# Shaping a minibinder for a META domain-containing protein

The target is a META domain-containing protein from Stappiaceae, and the sequence used may be just one domain of it.

Target sequence: MRKYVRLRWLMSACLVSALGAFSSAPADAQDAEVPLDLLGNWKAETIDGTPVAADVVTLLEFEEAGTVDGNGGCNQIFGPLRTEGRNIRIGPLSVTRKACPPDVLNQEKAFLKALNATRDFKKLPAEGALLLLDGQGTEVGRFVYAD

The binder has 68 residues and starts as: DENIEEQEKKVAEILKKYGKDNRFKVERKDGLYHVYLYDENDEVIISAPAREPEAMLSYFEKLLSKLQ

Computed backbone of the complex, before any changes:
């Protein structure tokens, strides 16, 4: 008489049907759920294989709302994050334009270029690291959790 | 897309909210809406592109608030 809840663990009751044809993504595209392991505050260690200068702090936050908030070492950045599973797109990015030393601005430009090239990500849990990867699977940025 | 004038009015309202009277430009280019904010030397100090005008305004205001 009290057997209405039977199975708690997941049934692989698999797909009923792949309704296939989706509306074009650019119109009313739904925000995809941001992967939990991408969320948080990240500090860049390398950009395109080049270490971030010791006196420059480059920050990146991926937010649940599907946005990226950050600083390229000089300027604030903000913009959309689109996700589908582990495939990601960052931008177009809104930016401030403050004066800073040329080497800081050059590193920031490389950072923005790396974000624009990003297509995928990989977590390295043992290192507390996040890798951003381009469409060829090449690492374009390496980050650790920001304090 | 023909609503650039409407977006300009909204940008001006945002600027007033932050006590700013900077010159700005709104345009549509390559399928994106853009707002550019200028300083007194006509140098761009904010660039905010977006596919949708509401997003453009949101990103612009976000960055404007950080220039305090």
């Amino acid at each position: 008489m009290r057997k209405y809840v039977r199975l708690r663990w997941l049934m692989s009751a698999c797909l009923v049907s792949a309704l296939g044809a989706f509306s074009s993504a650019p119109a009313d595209a739904q925000d995809a759920e941001v992967p939990l392991d991408l969320l948080g505050n990240w500090k860049a260690e390398t950009i395109d294989g080049t270490p971030v200068a010791a006196d420059v702090v480059t920050l990146l936050e991926f937010e649940e709302a599907g946005t990226v908030d950050g600083n390229g070492g000089c300027n604030q950045i903000f913009g959309p994050l689109r996700t589908e599973g582990r495939n990601i797109r960052i931008g177009p990015l809104s930016v401030t334009r403050k004066a800073c030393p040329p080497d800081v601005l050059n590193q920031e430009k490389a950072f923005l270029k790396a974000l624009n090239a990003t297509r995928d990500f990989k977590k390295l849990p043992a290192e507390g690291a996040l890798l951003l990867l381009d469409g060829q699977g090449t690492e374009v940025g390496r980050f650790v959790y920001a304090d | 897309d023909e609503n650039i004038e409407e977006q300009e009015k909204k940008v001006a309202e945002i600027l007033k909210k932050y006590g700013k009277d900077n010159r700005f430009k709104v345009e549509r280019k390559d399928g994106l809406y853009h707002v550019y904010l200028y300083d007194e030397n006509d140098e761009v100090i904010i660039s905010a592109p977006a596919r949708e005008p509401e997003a453009m305004l949101s990103y612009f205001e976000k960055l404007l608030s950080k220039l305090q």

The site comprises the target's strand residues Asp69, Gln76 to Pro80 and Ser94 to Thr96, with loop residues Pro92, Leu93 and Arg97. The binder's third strand pairs with the target backbone at Val95 and Arg97, while its second helix lies across the neighbouring side chains.

Every structure and effect described here comes from computer prediction, and none is measured. Each variant is built on the current lead, the best design up to that point, and compared with it. Mutated residues belong to the binder, and the partners they touch belong to the target.

## The paired strand and its surroundings

What happens with alanine in place of Ser47 and tryptophan in place of Pro49? Ser47 forms a backbone hydrogen bond with the target's Val95, and Pro49 rests against Pro92, Leu93 and Ser94.

Result: the variant scores far below the starting design and is dropped. Ala47 keeps the backbone bond, while Trp49 touches Pro92 and hydrogen-bonds with Leu93 and Ser94. However, the binder shifts and its Val44 loses the target's Arg97. The bulky ring may be hard to accommodate, though neither mutation is tested alone.

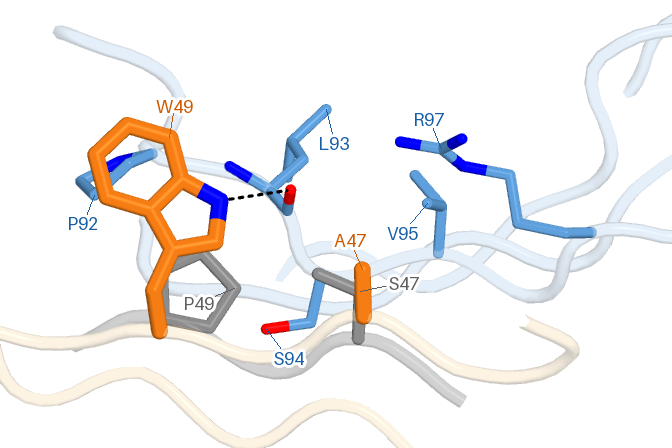
Tryptophan at 49 and alanine at 47 near target Pro92 to Val95 and Arg97, with old side chains gray, new ones orange and target residues blue. Throughout, dashed lines are the polar contacts of just the one model drawn; the text goes by what most predictions agree on, which may be fewer bonds.

How does the design respond to proline in place of Glu2, histidine in place of Tyr18, lysine in place of Tyr38 and glutamate in place of Ser47? Only Ser47, paired with Val95, has a steady target contact.

Result: the two designs score about level, so the lead stands. Glu47 keeps the pairing, lies against the target's Arg97 and forms a salt bridge with it. The other new residues stay off the interface, and the contacts do not explain why the added bridge brings no net gain.

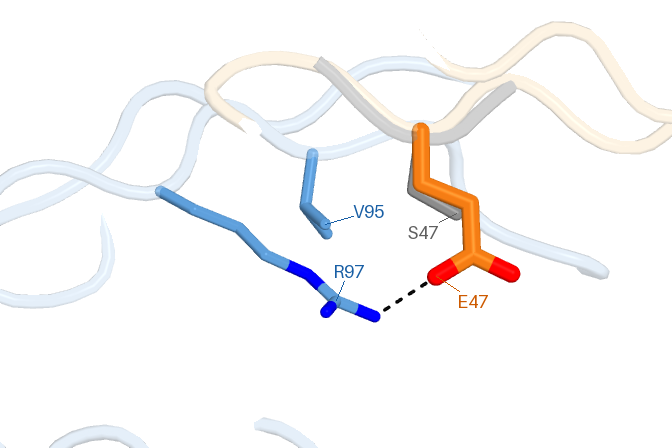
Glutamate in place of Ser47, with target Val95 and Arg97.

## The helix and the strand beside it

What about phenylalanine in place of Lys62 and histidine in place of Leu63? Lys62 forms a salt bridge with the target's Asp69 and leans on Phe78. Leu63 nestles among Gln76, Phe78, Ser94, Val95 and Thr96.

Result: by the model, this variant is far less likely to bind, and it is discarded. No reliable binding arrangement emerges. Removing a charge pair while putting a polar ring into a snug position could explain this, but the two effects cannot be separated.

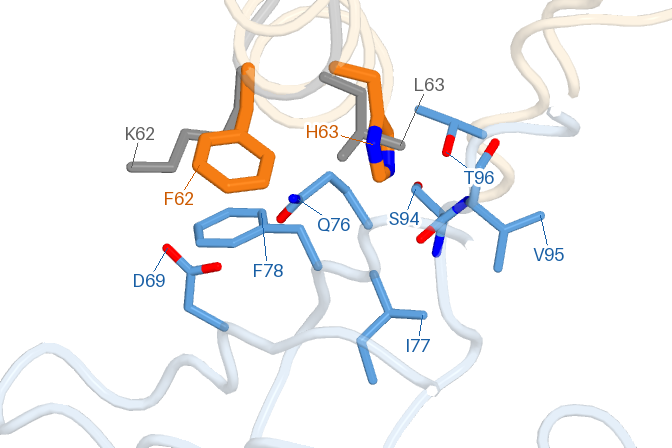
Phe62 and His63 laid onto the earlier pose, near target Asp69, Gln76 to Phe78 and Ser94 to Thr96.

Does anything change with leucine in place of Ile45 and glutamate in place of Ala48? Ile45 bonds backbone to backbone with the target's Arg97, and Ala48 only grazes Ser94.

Result: the pair is expected to hurt badly and is left behind. The model cannot place the binder with confidence. Leucine favors strands less than isoleucine does, and glutamate may need more room than position 48 offers, so either could disturb the pairing.

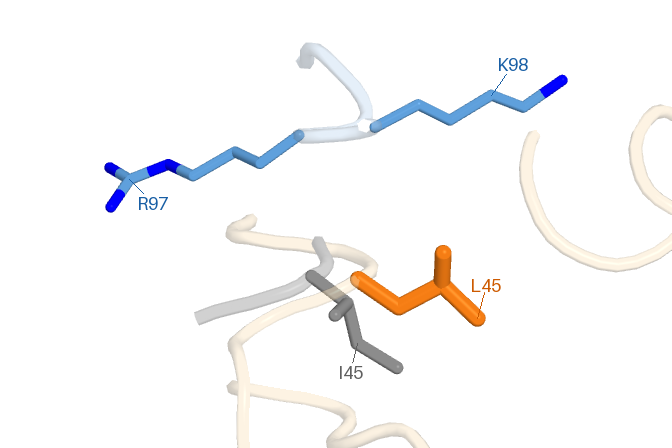
Leucine in place of Ile45, with target Arg97 and Lys98.

What follows from isoleucine in place of Val44 and tyrosine in place of Ser47? Val44 sits against the target's Arg97, and Ser47 pairs with Val95.

Result: there is no clear change, and the current lead stays. Tyr47 keeps the backbone bond and also packs against Val95, but Ile44 hardly reaches Arg97. The binder shifts, bringing its Glu52 against the target's Ala27. These gains and losses may simply cancel.

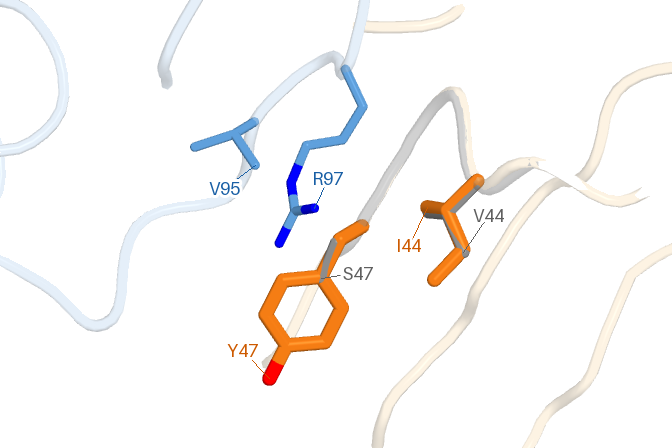
Tyr47 and Ile44 near target Val95 and Arg97, with the old binder laid onto the new pose.

Where do serine in place of Leu63 and glutamine in place of Lys66 take the design? Leu63 fills the space between the target's Phe78 and Thr96. Lys66 forms a salt bridge with Asp69, and both touches and hydrogen-bonds to Gln76.

Result: far below the current lead, which is retained. The predicted complex is too uncertain to read. Serine offers little nonpolar surface and glutamine has no charge, so the helix probably gives up packing and electrostatic attraction together.

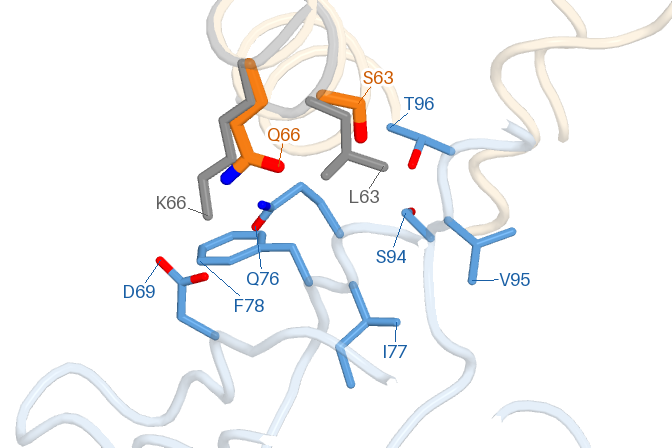
Ser63 and Gln66 laid onto the earlier pose, near target Asp69, Gln76 to Phe78 and Ser94 to Thr96.

## Along the target's Pro92 to Arg97 stretch

What do proline in place of Glu2 and glutamate in place of Ser47 do by themselves? Glu2 has no lasting target contact, and Ser47 contributes its backbone bond to Val95.

Result: this variant scores above the current lead and replaces it, carrying both mutations forward. Glu47 preserves the backbone bond and forms a salt bridge with the target's Arg97, the likeliest source of the gain, although Pro2 may contribute. The earlier variant that also carried His18 and Lys38 only drew level, suggesting that those two together offset the benefit.

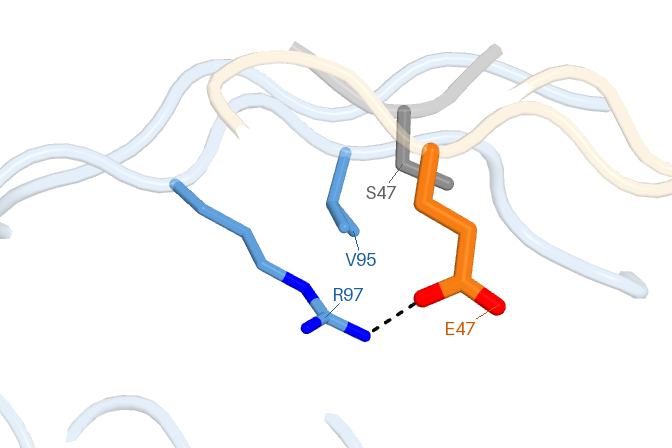
Glutamate in place of Ser47, beside target Val95 and Arg97.

What is the effect of threonine in place of Asp21 and valine in place of Pro49? Asp21 lies in a loop with no steady partner, while Pro49 touches the target's Pro92, Leu93 and Ser94.

Result: the model finds this variant more likely to bind, and it becomes the current lead. Val49 packs against Pro92, and its backbone hydrogen-bonds to Ser94, though the binder's Leu63 loses touch with Phe78. Unlike proline, valine has a backbone NH and suits a strand. Trp49 also bonded to Ser94, so compact size probably matters too. Thr21 stays off the target, and its share is unknown.

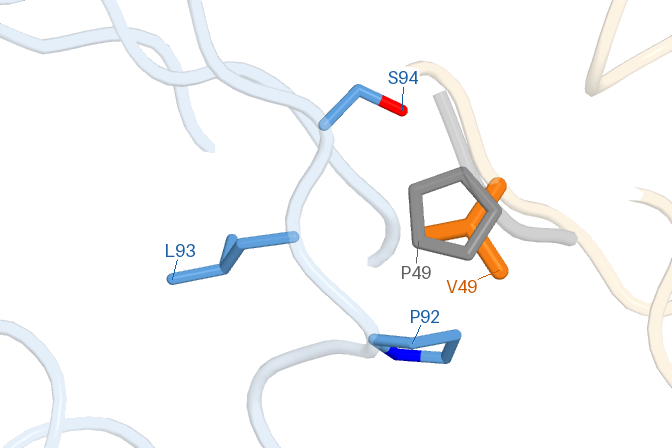
Valine in place of Pro49, with target Pro92, Leu93 and Ser94.

## The target's Phe78 face and its borders

How do glutamine in place of Glu47 and leucine in place of Tyr59 fare? Glu47 pairs with the target's Val95 and bridges to Arg97, while Tyr59 covers Phe78, Gly79 and Pro80.

Result: they score far below the current lead and are not kept. Gln47 holds the backbone bond but offers Arg97 only a hydrogen bond, and Leu59 touches Ser94 instead of the tyrosine's patch. The binder's Leu63 trades Gln76 for Phe78, and its Lys66 loses the bonds to Asp69 and Gln76. Both the strand and the helix appear to lose grip.

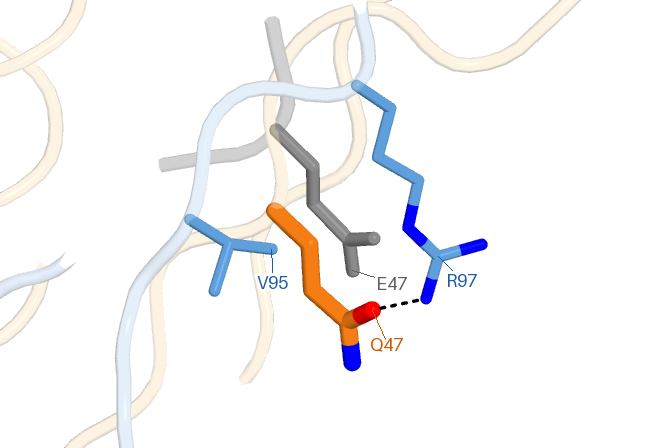
Glutamine in place of Glu47, with target Val95 and Arg97.

What of leucine in place of Val49 and serine in place of Leu63? Val49 meets the target's Pro92 and Ser94, and Leu63 contacts Gln76 and Ser94 to Thr96.

Result: the change is expected to hurt greatly, so the lead is unchanged. No dependable pose is found. Both variants containing Ser63 behave this way, which casts suspicion on the small polar side chain, though Leu49 may add to the problem.

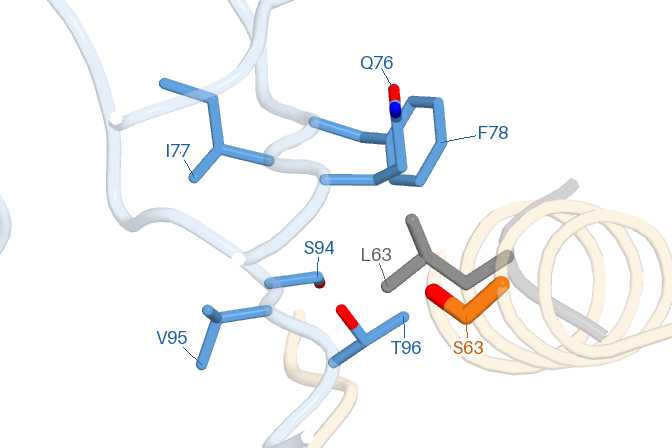
Serine in place of Leu63, with target Gln76 to Phe78 and Ser94 to Thr96.

What comes of threonine in place of Ala48, alanine in place of Lys62, valine in place of Leu63 and tyrosine in place of Lys66? Ala48 brushes the target's Ser94, both lysines bridge to Asp69, and Leu63 packs between Gln76 and Thr96.

Result: binding becomes far less likely, by the model, and the variant is set aside. Its placement is uncertain. Asp69 is left without either positive partner, and valine is shorter than leucine and less suited to a helix, but no single cause can be identified.

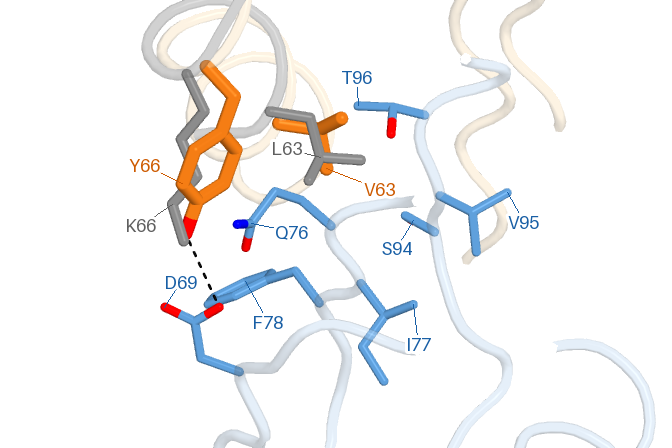
Val63 and Tyr66, with target Asp69, Gln76 to Phe78 and Ser94 to Thr96.

What happens with leucine in place of both Arg51 and Tyr59? Arg51 has no regular target contact, and Tyr59 lies over Phe78, Gly79 and Pro80.

Result: the variant falls far below the current lead and goes no further. Leu51 finds no partner, and Leu59 again touches Ser94. The binder's Leu63 and Lys66 now meet Phe78, but both lysines lose Asp69 and Lys66 loses its hydrogen bond to Gln76. Similar losses in both Leu59 variants suggest that tyrosine's broad ring helps seat the helix.

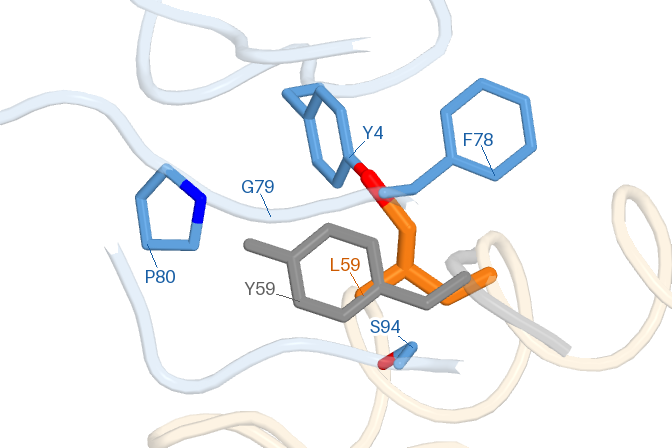
Leucine in place of Tyr59, with target Tyr4, Phe78 to Pro80 and Ser94.

How does the helix respond to alanine in place of Leu63 and methionine in place of Lys66? Leu63 touches the target's Gln76 and Ser94 to Thr96, while Lys66 bonds to Asp69 and Gln76.

Result: this variant scores below the current lead, a more moderate loss, and is not adopted. Ala63 touches only Phe78, and Met66 packs on Gln76 and Phe78 without the polar bonds. The binder's Val49 gains Leu93 and its Tyr59 gains Ser94. Nonpolar, helix-friendly replacements may preserve the fit in part without making up for what is removed.

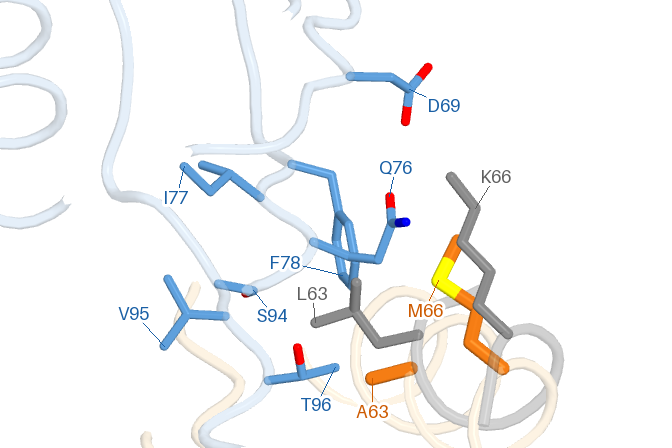
Ala63 and Met66, with target Asp69, Gln76 to Phe78 and Ser94 to Thr96.

What about methionine in place of Gln7, histidine in place of Tyr18, leucine in place of Lys20 and histidine in place of Lys62? Only Lys62 steadily engages the target, bridging to Asp69 and leaning on Phe78.

Result: the set is expected to help, and all four mutations enter the new lead. His62 hydrogen-bonds to Asp69 and packs against Phe78. The pose shifts, with the binder's Leu63 regaining Phe78 and its Lys66 giving up the hydrogen bond to Gln76. A polar ring may suit these acidic and aromatic neighbours, but the three mutations off the interface could share the credit.

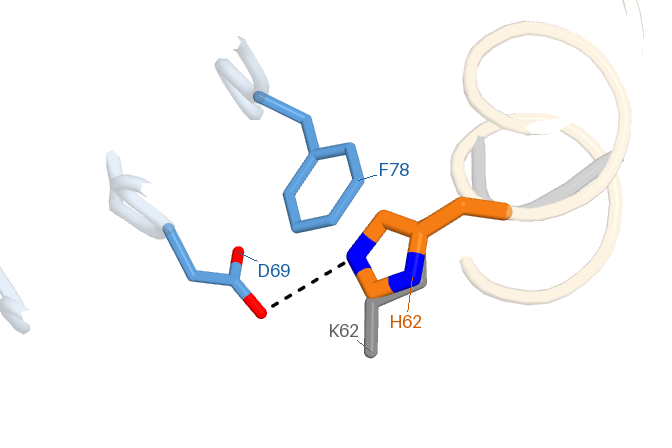
Histidine in place of Lys62, with target Asp69 and Phe78.

## The rim and the centre of the interface

What do glutamate in place of Lys9, leucine in place of Arg28, tyrosine in place of Arg51 and aspartate in place of Glu54 do? None of the original residues holds a steady target contact.

Result: the variant is about as likely to bind as the current lead, by the model, and is not taken up. Tyr51 reaches the target's Pro92 while the binder's Leu32 lets go of it, apparently exchanging one contact for another. The rest stay clear of the target.

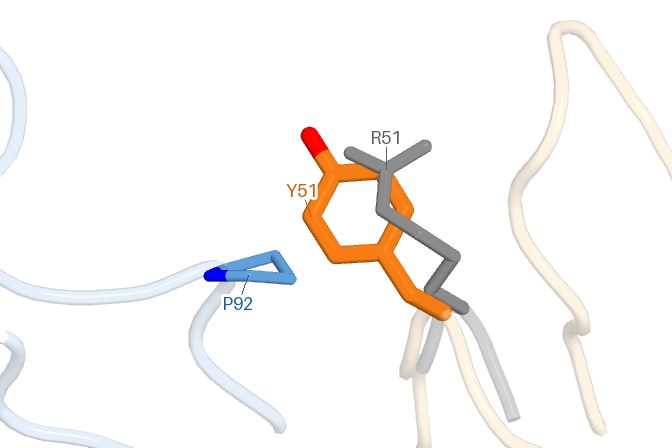
Tyrosine in place of Arg51, with target Pro92.

And leucine in place of Ile46 with glutamate in place of Leu63? Ile46 lightly touches the target's Val95 to Arg97, while Leu63 is surrounded by Gln76 to Phe78 and Ser94 to Thr96.

Result: the variant scores far below the current lead, which stays. The model settles on no trustworthy arrangement. Burying a charge at 63 without a positive partner is probably costly, although Leu46 could also unsettle the strand.

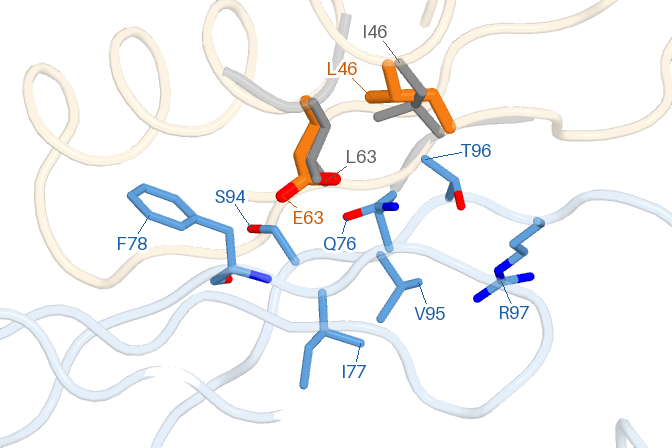
Leu46 and Glu63 laid onto the earlier pose, near target Gln76 to Phe78 and Ser94 to Arg97.

## The resulting interface

The best design overall carries Pro2, Met7, His18, Leu20, Thr21, Glu47, Val49 and His62. It scores far above the start, and its interface is predicted with confidence.

Final sequence: DPNIEEMEKKVAEILKKHGLTNRFKVERKDGLYHVYLYDENDEVIIEAVAREPEAMLSYFEHLLSKLQ

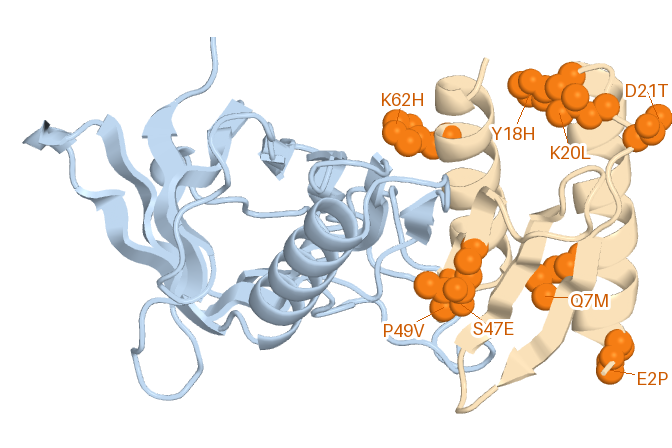
The whole final complex, with the target pale blue, the binder pale orange and side chains that differ from the start as orange spheres.

The predictions favor a binder strand whose positions 45 and 47 pair with the backbone of the target's Arg97 and Val95. That pairing tolerates several side chains at 47, but glutamate adds a salt bridge to Arg97. At 49 they favor a compact valine, which touches Pro92 and bonds through its backbone to Ser94. The binder's Leu32 and Val44 flank this stretch, against Pro92 and Arg97.

On the helix, they favor tyrosine at 59 over the target's Phe78 to Pro80, and leucine at 63 between the target's strands, with the binder's Leu67 against Thr96. Histidine at 62 and lysine at 66 give the target's Asp69 a hydrogen bond and a salt bridge.

The predictions argue against small, polar or charged residues at 63, leucine at 59, larger side chains at 48 or 49, and removing the charge at 66. All of these changes come with other mutations, so the firmest warnings are those that recur: every variant replacing Tyr59, Leu63 or Lys66 is predicted to bind less well.